# Fitting a helical minibinder to a PqqD family protein

The target, a PqqD family protein from Hypericibacter adhaerens, presents a site where hydrophobic side chains lie among acidic ones, spread over strands, loops and short helical stretches. A binder must cover the greasy parts without stranding the neighbouring charges away from water or a polar partner.

Target sequence: MFYRIPPNRVSHERLGDEVIIINLEKGAYYSGSGSAADLWTLLAAGASLDQLIDLLSRQYGLSAPEIRGDVERCIQSLIAADIIQPAGDGLSSAILVLPEAEERRWQAPGFDEYTDMWDLIKLDPIHDVDETGWPHAAPTAKL

Starting binder, 71 residues: SRKERIERYKRRAKELLYEARENGYSPDIISLALLALVFVRKLEEDDDDEIEESIEKLLDRAEELIEKYKQ

All structures and outcomes here are computed from models of the interface, and none is measured. The starting design, which has no reliably predicted pose, is the first lead, and each variant makes one substitution in the current lead. Residues belong to the binder unless labelled as the target's.

Variant 1. After V38L, in helix 2, predicted binding remains comparable. Leucine adds one carbon while keeping the position hydrophobic. Neither version docks convincingly, so no contacts can be compared, and V38 stays.

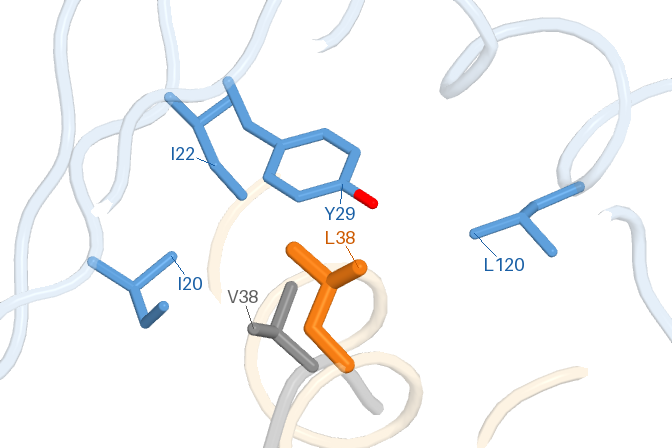
V38L near target I20, I22, Y29 and L120, with the old side chain gray, the new one orange and target residues blue. Here and below, any dashes link polar atoms that lie close in one sampled model; some don't hold up in repeat predictions, and the text doesn't count them.

Variant 2. Given L34D, in helix 2, the variant is expected to fall short of the current lead. Aspartate is costly to bury and a poorer helix former than leucine. Either could matter, but both poses are uncertain, and the substitution is dropped.

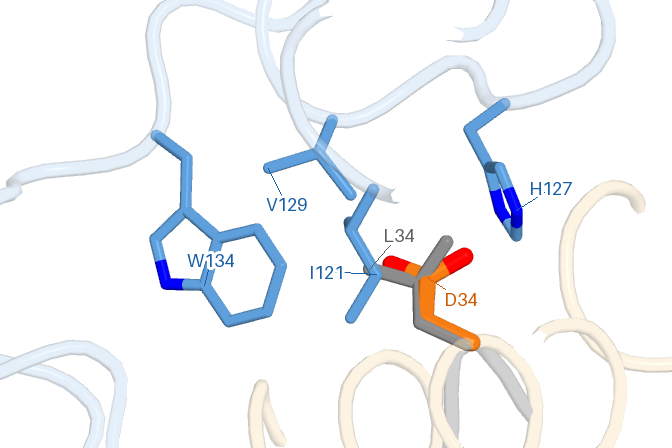
L34D near target I121, H127, V129 and W134, with the old binder overlaid on the new pose.

Variant 3. L58K, in helix 3, is expected to weaken the complex. Again a charge replaces a leucine, possibly costing hydrophobic packing, though there is no dependable pose to check this against. L58 is kept.

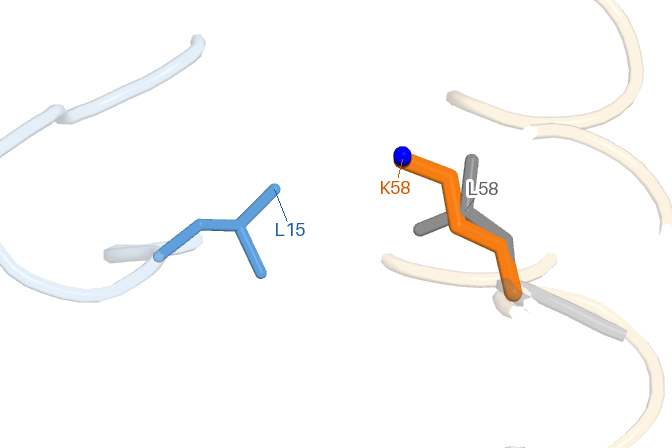
L58K near target L15, with the old binder overlaid on the new pose.

Variant 4. The K14Y variant, altered in helix 1, roughly keeps its predicted affinity. Trading a flexible cation for an aromatic ring leaves the docking unresolved, so the tie says little about this position. The current lead stands.

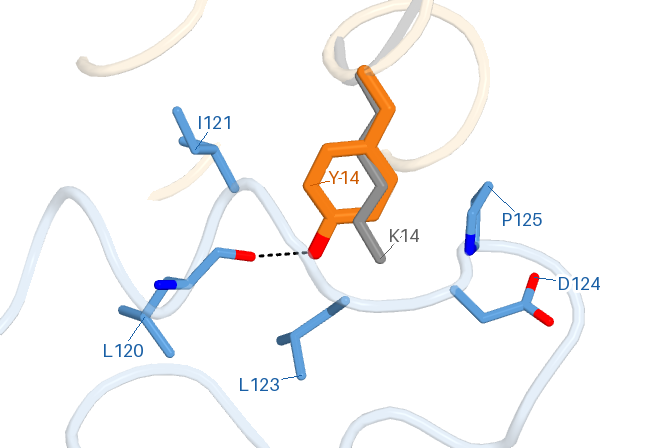
K14Y near target L120, I121, L123, D124 and P125, with the old binder overlaid on the new pose.

Variant 5. Modelled binding deteriorates after R41V, in helix 2. Valine lacks arginine's reach and positive charge, both plausibly useful against an acidic surface. With neither pose trustworthy, that remains an inference. R41 is retained.

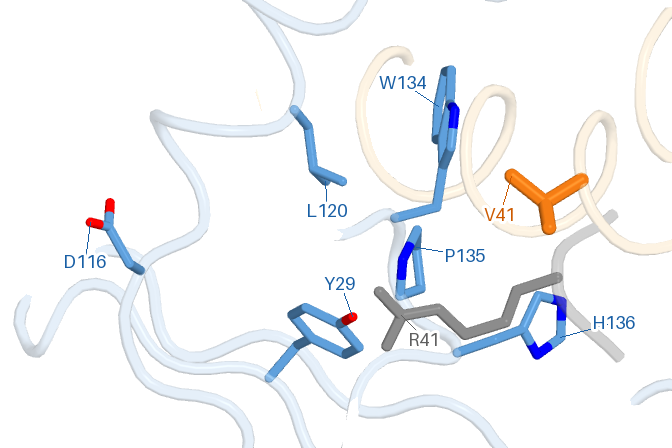
R41V near target Y29, D116, L120 and W134.

Variant 6. Given R11K, in helix 1, the variant is expected to surpass the current lead in binding. A credible pose now emerges, yet K11 makes no consistent contact with the target and carries the same charge as arginine. The benefit seems indirect, and the contacts do not explain it. R11K is carried forward.

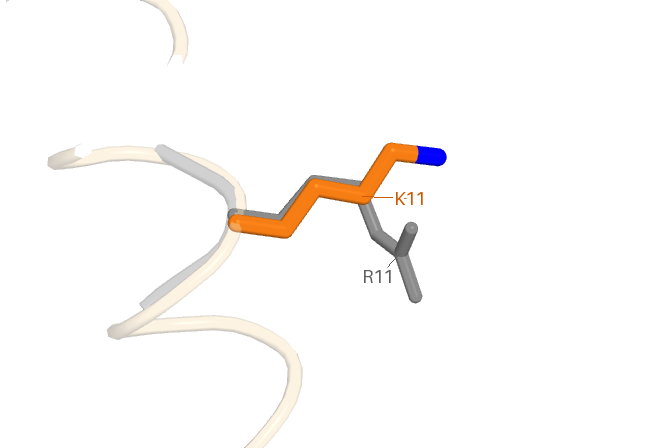
R11K, with the old binder overlaid on the new pose and no target residue near enough to draw.

Variant 7. F39W, in helix 2, is expected to weaken the complex. Phenylalanine lies against target E13, L15 and I20. Tryptophan keeps the latter two and hydrogen-bonds to target E13, but K42 loses its packing on target I20, and L34 moves from target L120 to M117. The larger ring may disturb the fit by more than a hydrogen bond repays. F39 stays.

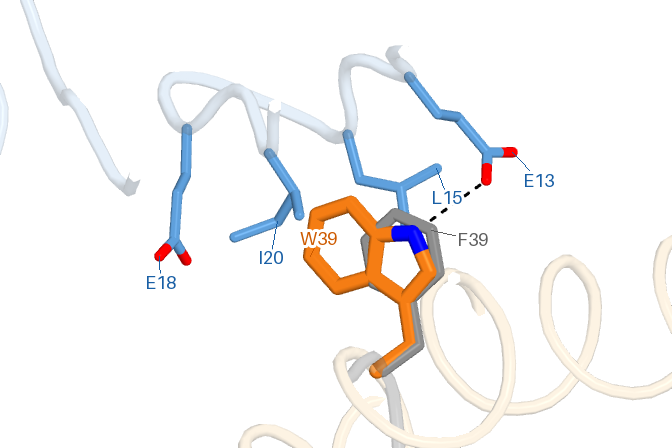
F39W near target E13, L15, E18 and I20, with the old binder overlaid on the new pose.

Variant 8. The K42Y variant, changed in helix 2, loses a great deal of predicted affinity. Lysine does two jobs here: its hydrocarbon stem rests against target E18 and I20, and its amino group forms a salt bridge with that glutamate. Tyrosine cannot supply the charge, which may be why the variant no longer has a reliable pose. It is set aside.

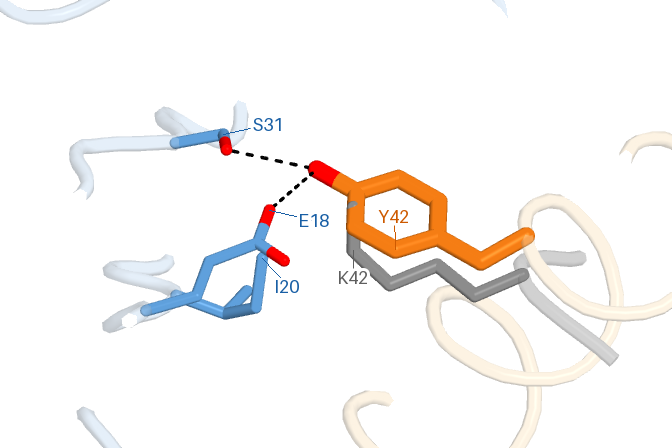
K42Y near target E18, I20 and S31.

Variant 9. Predicted binding improves after E50D, in helix 3. The side chain shortens by one methylene and stays negative. Both versions only graze target L15, so the contacts offer no explanation. E50D joins R11K in the current lead.

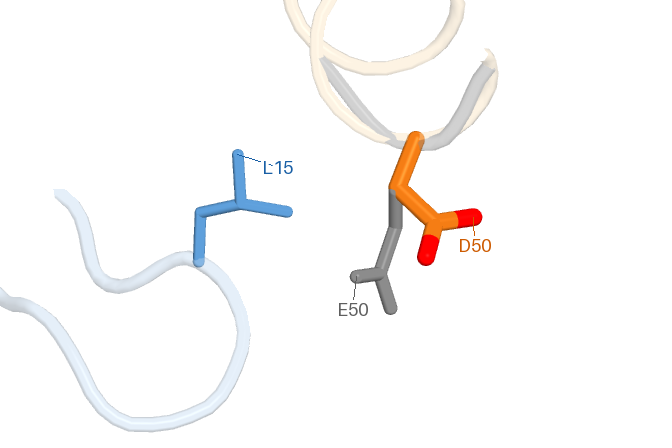
E50D near target L15, with the old binder overlaid on the new pose.

Variant 10. Given S31G, in helix 2, the variant is expected to bind far better than the current lead. Serine hydrogen-bonds to target S11, whereas glycine only brushes target S11, I22 and L24. The pose shifts: P27 now packs against target N8, L37 takes up target L120, and L34 leaves that leucine for target M117. R21 gives up its hydrogen bonds to the backbone of target L120 and I121. Removing the side chain probably lets the helix settle into packing worth more than the three lost hydrogen bonds. S31G is carried forward.

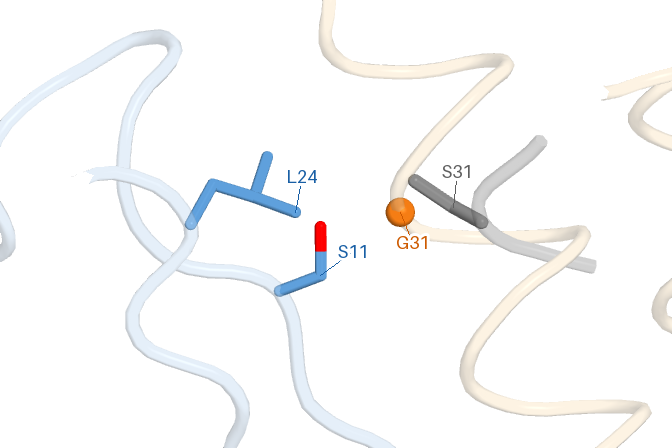
S31G near target S11 and L24.

Variant 11. P27S, in helix 2, is expected to weaken the complex. Proline's ring sits against target N8; serine instead hydrogen-bonds to that residue's backbone, and L17 gains contact with target I121. The ring's packing, or its rigidity near the start of the helix, appears to be worth more. P27 remains.

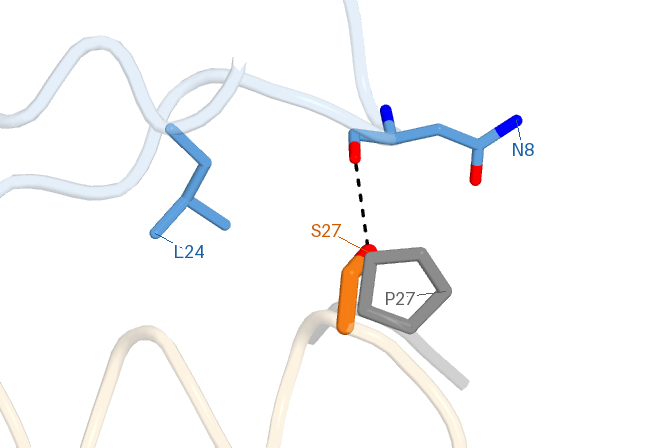
P27S near target N8 and L24.

Variant 12. The F39Y variant suffers a large loss of predicted affinity. Tyrosine covers the same target E13, L15 and I20, and L17 reaches target I121, but K42 again loses its packing on target I20. As with tryptophan, a larger and more polar ring seems to unsettle this patch. F39 is kept.

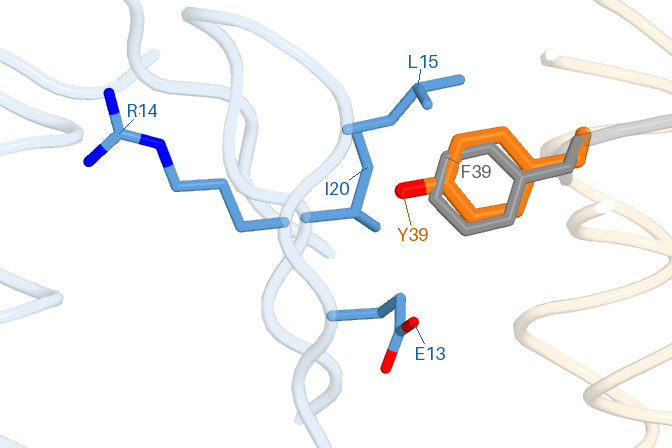
F39Y near target E13, R14, L15 and I20.

Variant 13. Modelled binding deteriorates sharply after L58I. Both isomers pack against target E13, so the contacts do not account for the drop. Isoleucine branches closer to the backbone, which might strain helix 3. Taken with L58K, this suggests a need for leucine's shape as well as its hydrophobicity, and L58 stays.

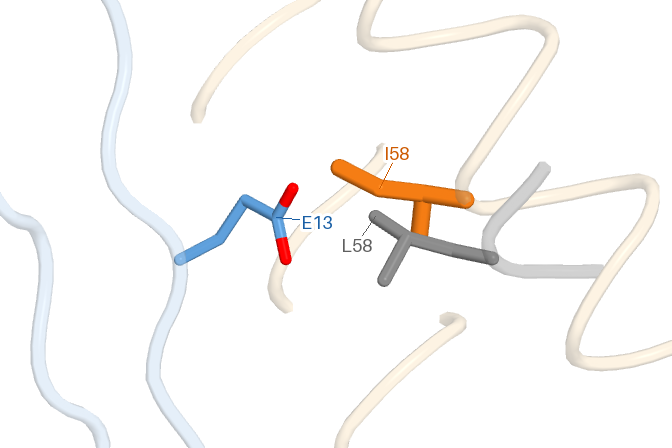
L58I near target E13.

Variant 14. Given F39W, this time in a lead that also carries E50D and S31G, predicted binding falls far short. Tryptophan still touches target L15 and I20, but loses the packing on target E13 and makes no hydrogen bond in exchange. The pose shifts, and L17 meets target I121. Excess bulk is again a plausible cause, and phenylalanine is retained.

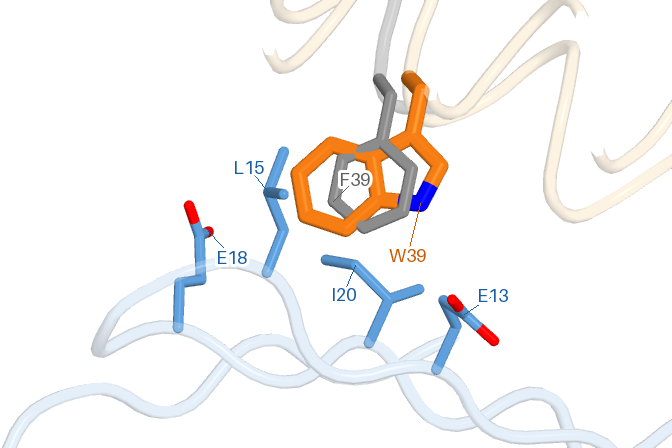
F39W near target E13, L15, E18 and I20.

Variant 15. R21E, in helix 1, is expected to leave the complex about as stable. R21 has had no persistent target contact since S31G, and glutamate makes none either, which probably explains why reversing the charge is tolerated. L17 picks up target I121 without evident benefit. The current lead is unchanged.

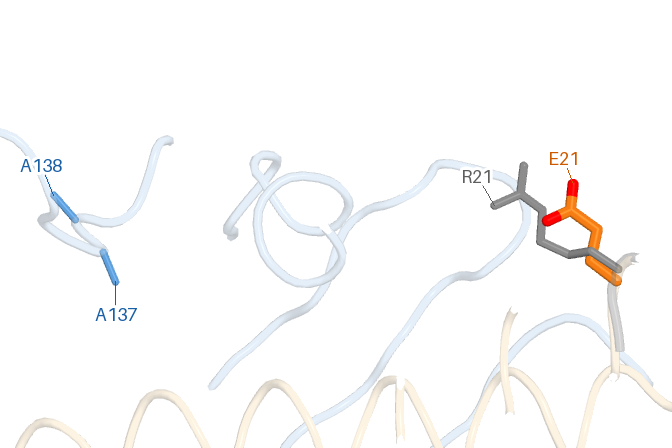
R21E near target A137 and A138.

Variant 16. The E44R variant, altered in helix 2, keeps about the same predicted affinity. Glutamate only skims target L123, while arginine hydrogen-bonds to the backbone of target E131 and rests on target G133. These peripheral contacts may only just repay the cost of immobilising a long side chain. The substitution is not adopted.

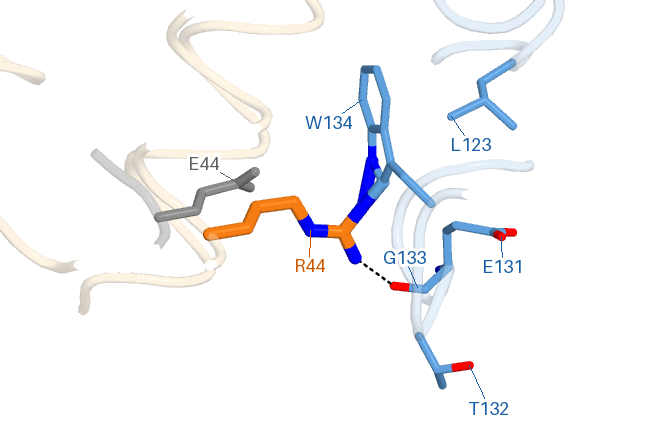
E44R near target L123, E131, T132, G133 and W134.

Variant 17. Predicted binding deteriorates greatly after V40D, in helix 2. Neither residue holds a steady contact with the target, but L37 loses its packing on target L120. Valine may support the binder's own fold, so that a charge here disturbs the binding helix indirectly. V40 stays.

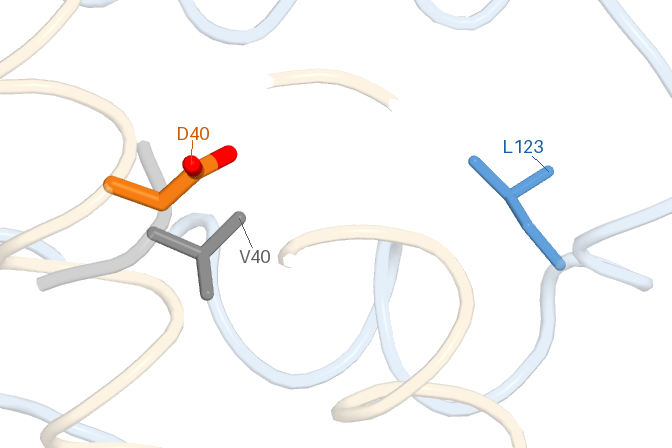
V40D near target L123.

The best design overall combines R11K, E50D and S31G. It is predicted to bind far better than the start, with a confidently modelled interface.

Final binder: SRKERIERYKKRAKELLYEARENGYSPDIIGLALLALVFVRKLEEDDDDDIEESIEKLLDRAEELIEKYKQ

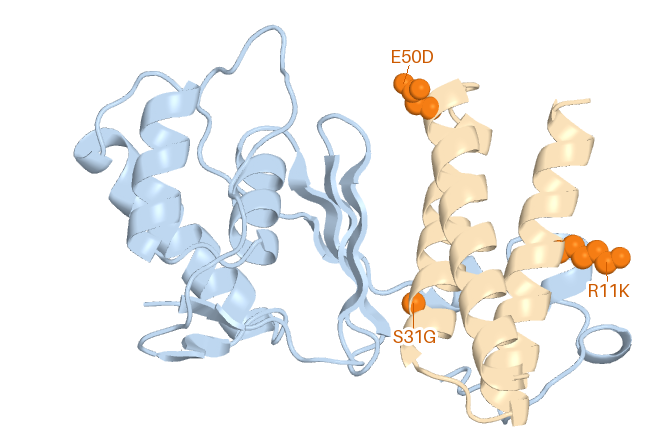
The final complex, with the target pale blue, the binder pale orange and side chains that differ from the start shown as orange spheres.

The predictions favor a hydrophobic face on helix 2, laid across two parts of the target. On the strands, L35 covers target S11, H12, E13, I20 and I22, V38 meets target I20 and Y29, and F39 covers target E13, L15 and I20. Helix 3 adds I51 against target L15 and L58 against target E13. On the helical side, L34 bridges target I22 and M117, and L37 rests on target L120. Shape appears to matter closely: the models prefer phenylalanine at 39, leucine at 58, glycine at 31 and proline at 27, beside target N8.

Around this core, the models favor long, positive side chains that both pack and pair with acids. K42 forms a salt bridge with target E18. R41 pairs with target D116, hydrogen-bonds to target Y29 and lies against target L120. K14 pairs with target D128 and hydrogen-bonds to the backbone of target I121, though it was varied only while the pose was uncertain. K10 packs against target L123, and E7 sits near the like-charged target D124, a possible repulsion left untested.

The predictions argue against larger rings at 39, against removing the positive charge at 41 or 42, and against aspartate at 34 or 40 and lysine or isoleucine at 58. They favor keeping K11 and D50, for reasons the contacts do not reveal, and are indifferent to the charge reversals at 21 and 44. Above all, they favor preserving close packing over adding a hydrogen bond at its expense.